User: The target is an ACB domain-containing protein from Ditrysia, possibly just one domain of it: MSLDEQFSKVSTSVRNWKTTPSNDENLALYSLYKQATIGDVNIAEPSGMVENAKFKAWSGRKGISQDDAKKQYIDLAEKLAPKYA

The starting design is a 93-residue minibinder: SVREAFIEIVKEAIEVLKDGKDAQARIYAEQEEMAIKAKDAEEAARKGDKPAQKLVDIKRKAMKNMNNFIFYGEPAEEVIKALKENLKKLEAQ

Structure prediction before any mutation:
Amino acid sequence: MSLDEQFSKVSTSVRNWKTTPSNDENLALYSLYKQATIGDVNIAEPSGMVENAKFKAWSGRKGISQDDAKKQYIDLAEKLAPKYA
Amino acid sequence: SVREAFIEIVKEAIEVLKDGKDAQARIYAEQEEMAIKAKDAEEAARKGDKPAQKLVDIKRKAMKNMNNFIFYGEPAEEVIKALKENLKKLEAQ
């Protein structure tokens, strides 16, 4: 299974987890997903509270390659799956 | 009651999604309120109270639906549909 296929399968599984991760865990997964799919943050800093937290989490991933972000996403999701899947 | 509080939270979440203004932050606030209001029901559910277990199950599904909007890109109209299903189950209880 290619990295892209594994990433797609794992991200679909996360969306279908039985229970919701903590806010910090959601931000960690979100930011890796954005880095994996888009790369470095490419938007202006937003003013809304949740939007800004998401922006800051994504900005904190700057410089990580898209492939490395996919690997890190998969690793994090596998760590969290026993709690939430 | 916890059931009535959950009904009001889900109704407000549906209206927030229809309105769309600051929707992510406003839905996050509804999630937090629901978690706070759920504490007594979660304790009763852990002790085996069946009505509380049913409320906690509906709460878990509503929380997930709101989370899918905030973090996983689920469109507002799909989340509204899912929340309306959660609301019907709350009202039937």

Where do they meet?

Model: The site includes target residues Val14 to Pro21, which run from a helix into a loop, a helical stretch from Asn23 to Lys34, and another helical patch at Val50, Glu51 and Lys54. The binder faces it with helix 2, helix 3 and the following loop. All structures and outcomes here are computed, and none has been checked by experiment. Each trial is compared with the reference, the best design so far.

User: What does M63H do in binder helix 3?

Model: It is predicted to be damaging. Met63 only grazes target Thr20, and the histidine variant has no reliable placement on the target. That faint contact does not explain the loss.

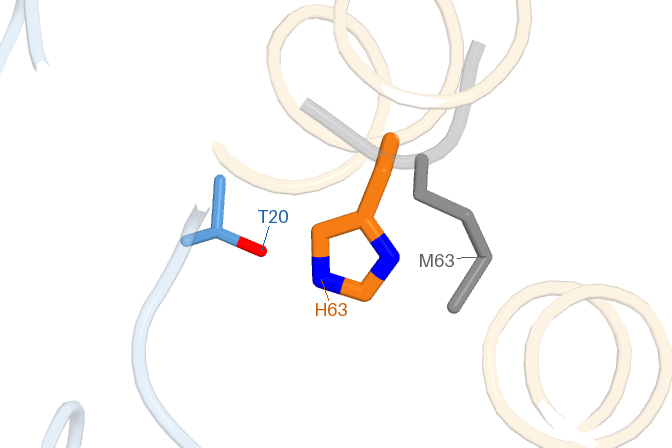
M63H beside target Thr20, with the old side chain gray, the new one orange and target residues blue. These views use one predicted model apiece and draw its polar contacts as dashes; the text counts only contacts that most of the models share.

User: And N67Y, one turn along?

Model: This replacement is expected to hurt. Asn67 rests against target Thr20 and hydrogen-bonds to target Asn26. With tyrosine the binding arrangement is uncertain, perhaps because the large ring cannot fit where a short amide makes that bond.

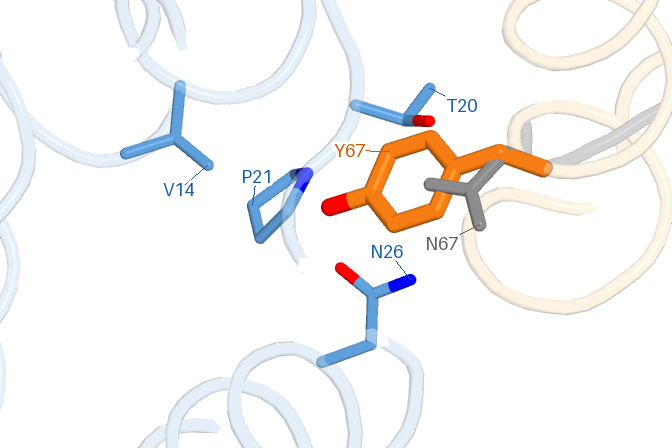
N67Y with target Val14, Thr20, Pro21 and Asn26.

User: How does K64E fare in the same helix?

Model: The modelled interface deteriorates sharply. Lys64 donates hydrogen bonds to the backbone of target Val14 and Arg15. Glutamate cannot do so, and its negative charge probably suits backbone carbonyls poorly, though no dependable complex emerges to confirm this.

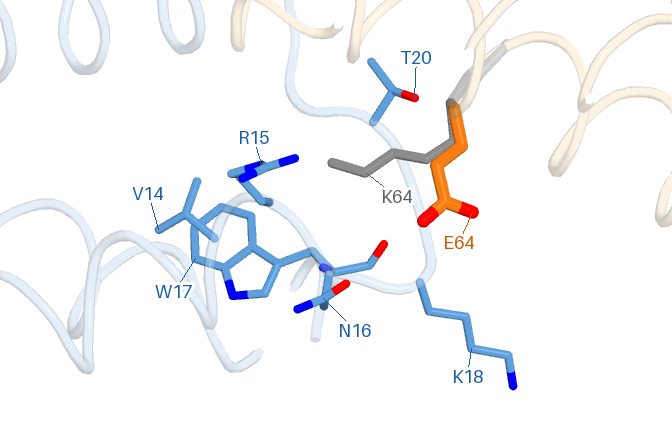
K64E laid onto the reference pose, near target Val14 to Lys18.

User: What about K64H?

Model: It is predicted to be damaging. The variant cannot be placed with confidence. Histidine is shorter than lysine and mostly neutral, so it may not engage the same target backbone.

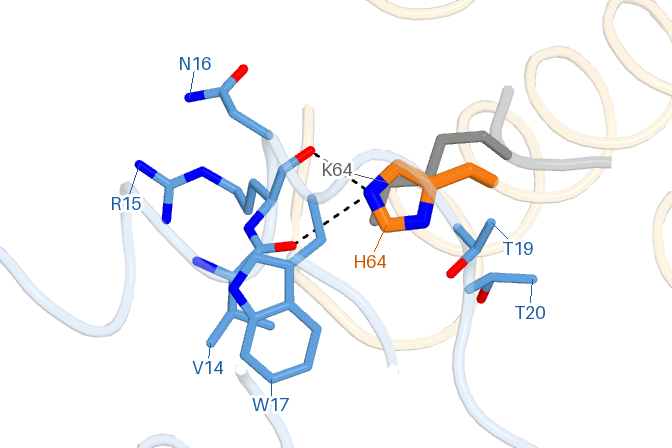
K64H with target Val14, Arg15, Asn16 and Trp17.

User: And K64N?

Model: It is also expected to hurt, and its docking is unresolved. Asparagine can donate hydrogen bonds as lysine does, which suggests that reach or positive charge matters here too.

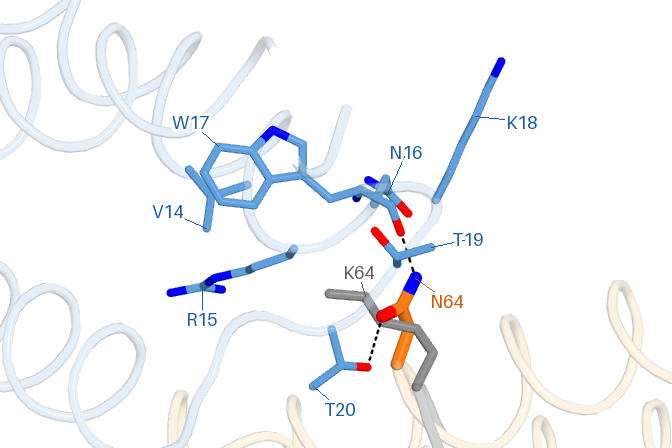
K64N alongside target Val14 to Thr20.

User: What happens with F71L, at the end of binder helix 3?

Model: It is predicted to be severely damaging. Phe71 lies against target Asn26 and Leu27, whereas the leucine variant finds no convincing fit. Leucine is hydrophobic too, so the ring's size and flat shape probably count.

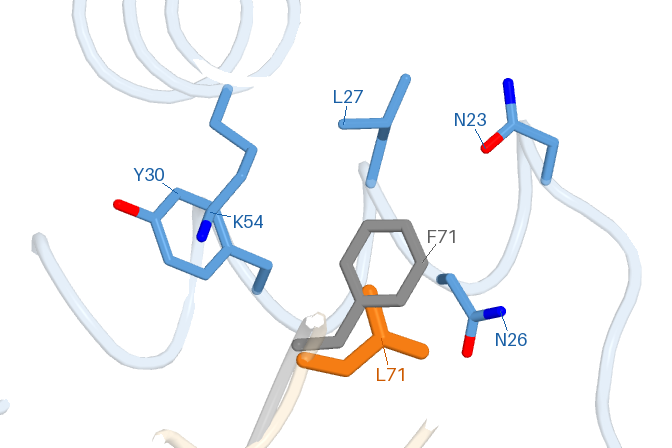
F71L laid onto the reference pose, with target Asn26, Leu27 and Tyr30.

User: How about Q24L, in binder helix 2?

Model: It is predicted to be tolerated, leaving the reference unchanged. Leucine keeps glutamine's contacts with target Val50 and Glu51 but gives up the hydrogen bond to target Lys54. That bond appears dispensable, at least while the packing remains.

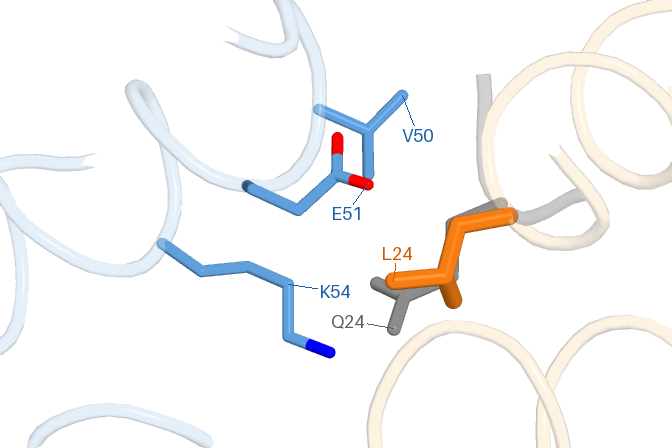
Q24L with target Val50, Glu51 and Lys54.

User: And Q24K?

Model: The modelled interface deteriorates greatly, with no trustworthy bound arrangement. A plausible cause is repulsion from target Lys54, which was glutamine's hydrogen-bond partner.

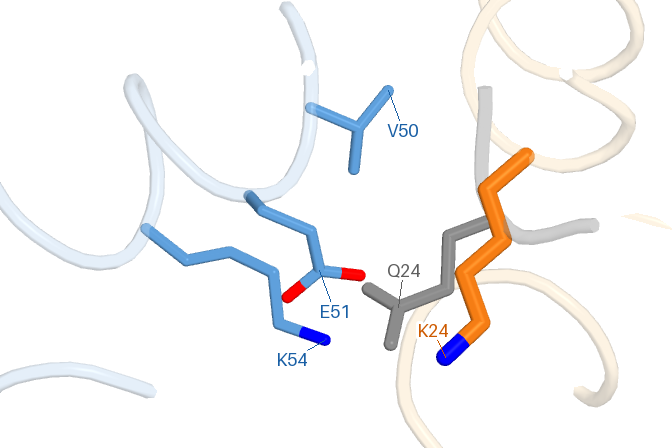
Q24K facing target Val50, Glu51 and Lys54.

User: Back in helix 3, what does K64R do?

Model: It is expected to help, and this variant becomes the reference. Arginine lies against target Asn16, in place of lysine's bonds to the Val14 and Arg15 backbone. Taken with the glutamate, histidine and asparagine trials, this suggests a preference for a long, positive side chain. Exposed carbonyls at the end of a helix often favor such a charge, and arginine also offers a broad surface for packing.

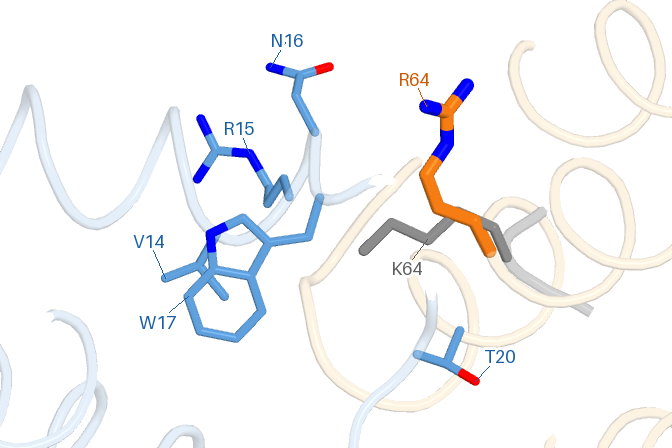
K64R with target Val14, Arg15, Asn16 and Trp17.

User: What about M63G next door?

Model: It is expected to hurt badly. Methionine has just a glancing contact with target Thr20, yet the glycine variant has no well-defined pose. Since histidine also fares poorly, methionine may support the binder's own helix or packing, which flexible glycine would do especially badly.

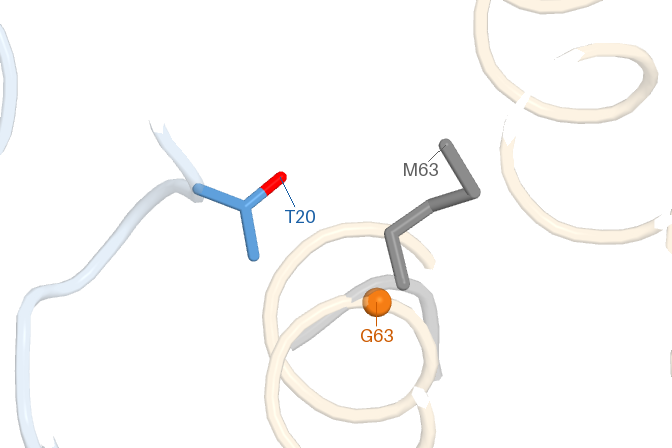
M63G near target Thr20.

User: How does Q24E compare with the reference?

Model: The modelled interface holds about level, so the replacement is not kept. Glutamate still touches target Val50 and Glu51 and forms a salt bridge with Lys54, while binder Tyr72 gains contact with target Leu29. The nearby negative charge of Glu51 may cancel the benefit.

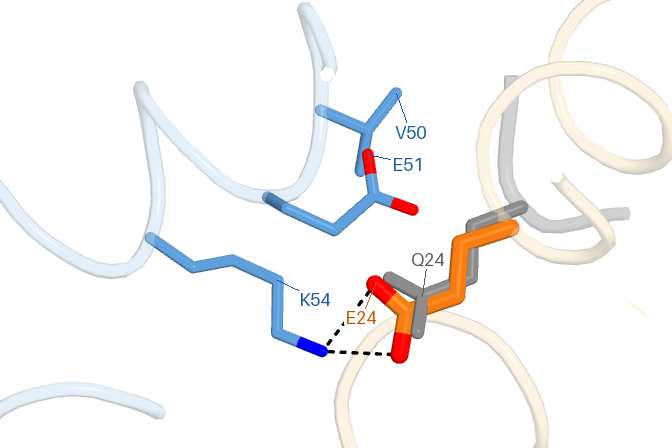
Q24E among target Val50, Glu51 and Lys54.

User: And G73E, in the binder loop after helix 3?

Model: It is predicted to be strongly advantageous and joins K64R in the reference. Glycine has no consistent contact with the target. Glutamate reaches target Tyr30 and Lys34, lying against both and forming a salt bridge with the lysine. The gain probably comes from adding packing and a complementary charge at a previously unused position.

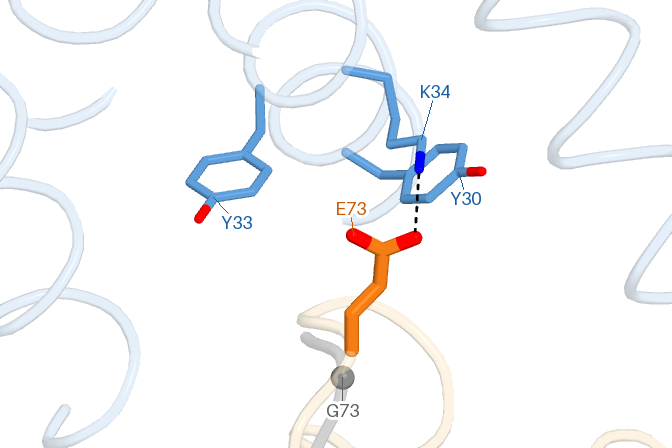
G73E with target Tyr30, Tyr33 and Lys34.

User: What does R60N do in helix 3?

Model: The modelled interface improves, and the replacement is carried forward. Arg60 leans on target Thr19, while asparagine only brushes Lys18 and Thr19. Elsewhere, binder Arg64 gains a hydrogen bond to the target Trp17 backbone, and binder Tyr72 switches its hydrogen bond from target Asn26 to target Tyr73. Binder Glu73 gains a salt bridge with target Lys54 but loses its packing against Lys34. Removing a bulky positive residue near target Lys18 may let the binder settle differently.

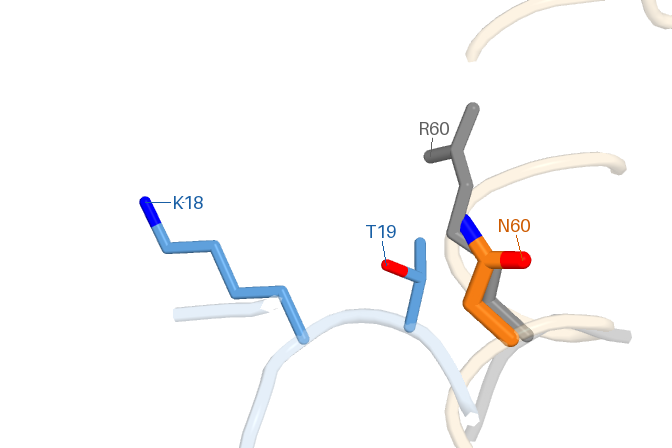
R60N beside target Lys18 and Thr19.

User: What about F71N?

Model: This replacement is predicted to be damaging. Asparagine keeps the contact with target Asn26 but loses Leu27, although binder Arg64 picks up target Arg15. As with leucine, a smaller side chain seems unable to stand in for the ring.

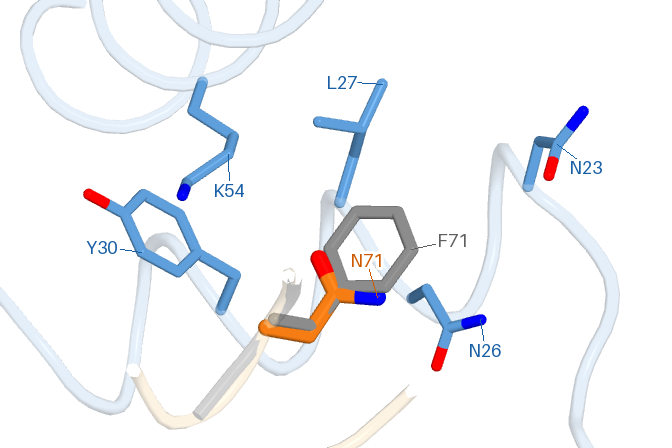
F71N with target Asn23, Asn26, Leu27 and Tyr30.

User: And Y28E, in binder helix 2?

Model: It is expected to make little difference, and the reference stands. Tyrosine touches target Asn23 and Val50 and hydrogen-bonds to Asn23, while glutamate retains only the bond. Binder Arg64 and Phe71 gain contacts with target Arg15 and Tyr30, respectively. Either the tyrosine ring contributes little or those contacts compensate.

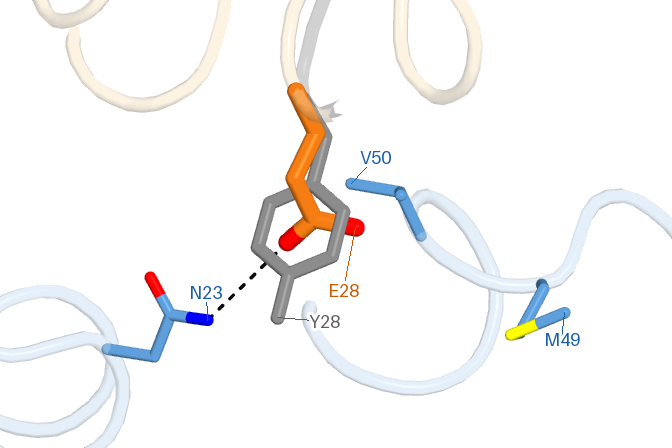
Y28E near target Asn23, Met49 and Val50.

User: How does Y72H fare in the binder loop?

Model: It is predicted to be advantageous and enters the reference. Tyrosine contacts target Val14, Arg15 and Tyr33 and hydrogen-bonds to target Tyr73, whereas histidine keeps only Arg15. Neighboring binder Glu73 regains packing against target Tyr30 and Lys34 and loses its bridge to Lys54. The smaller ring may let the loop sit better, but histidine's own contacts do not explain the gain.

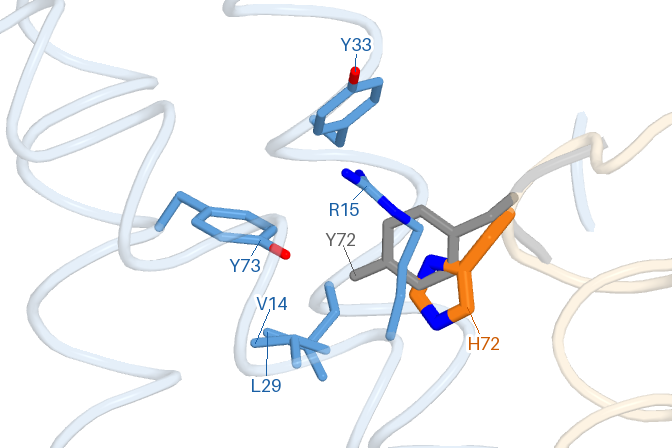
Y72H with target Val14, Arg15, Tyr33 and Tyr73.

User: What does Q24N do?

Model: It is predicted to be tolerated, without displacing the reference. Asparagine stays against target Val50 and Glu51, with the hydrogen bond moving from Lys54 to Glu51. Binder Glu73 trades packing against target Lys34 for a salt bridge with Lys54. The exact bonding partner of position 24 seems to matter little.

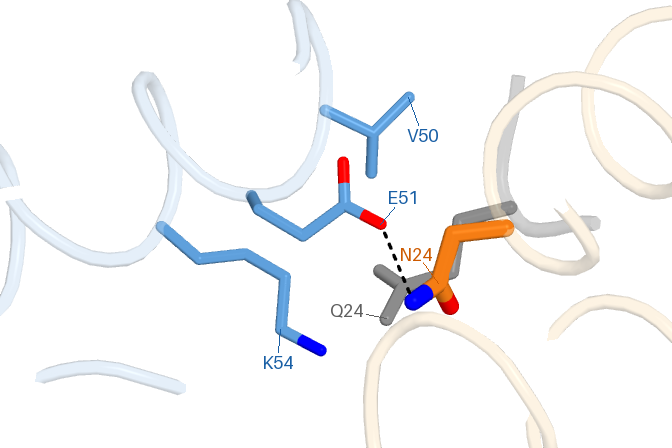
Q24N beside target Val50, Glu51 and Lys54.

User: Which design ranks highest overall?

Model: The one carrying R60N, K64R, Y72H and G73E. Its interface is confidently predicted and ranks far above that of the start. Its sequence is: SVREAFIEIVKEAIEVLKDGKDAQARIYAEQEEMAIKAKDAEEAARKGDKPAQKLVDIKNKAMRNMNNFIFHEEPAEEVIKALKENLKKLEAQ

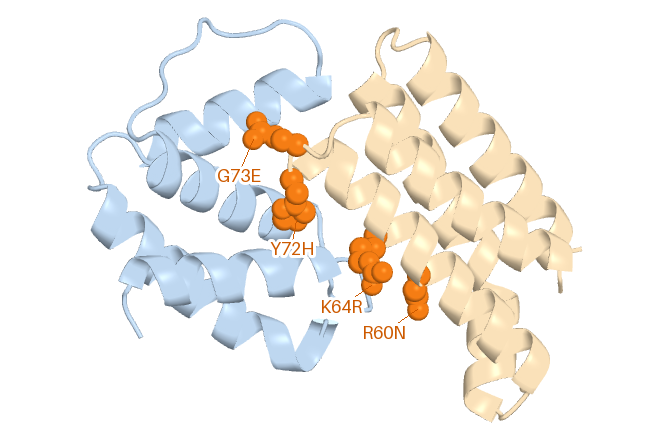
The whole final complex, with the target pale blue, the binder pale orange and side chains that differ from the start as orange spheres.

User: What does this target want from a binder?

Model: The predictions favor an interface carried by binder helix 3 and the following loop. On the helix, they favor a long, positive residue at 64, best of all arginine against target Asn16 and the Trp17 backbone, a compact Asn67 bonding to target Asn26, and an aromatic Phe71 over target Asn26 and Leu27. In the loop, glutamate at 73 pairs with target Lys34 and brings the largest predicted gain. Asparagine is preferred to arginine at 60, and histidine to tyrosine at 72, even though each touches the target less.

Helix 2 looks more permissive: position 24 accepts glutamine, leucine, glutamate or asparagine, and 28 accepts tyrosine or glutamate. The predictions disfavor lysine at 24, shorter neutral or acidic residues at 64, tyrosine at 67, loss of the ring at 71, and histidine or glycine in place of Met63.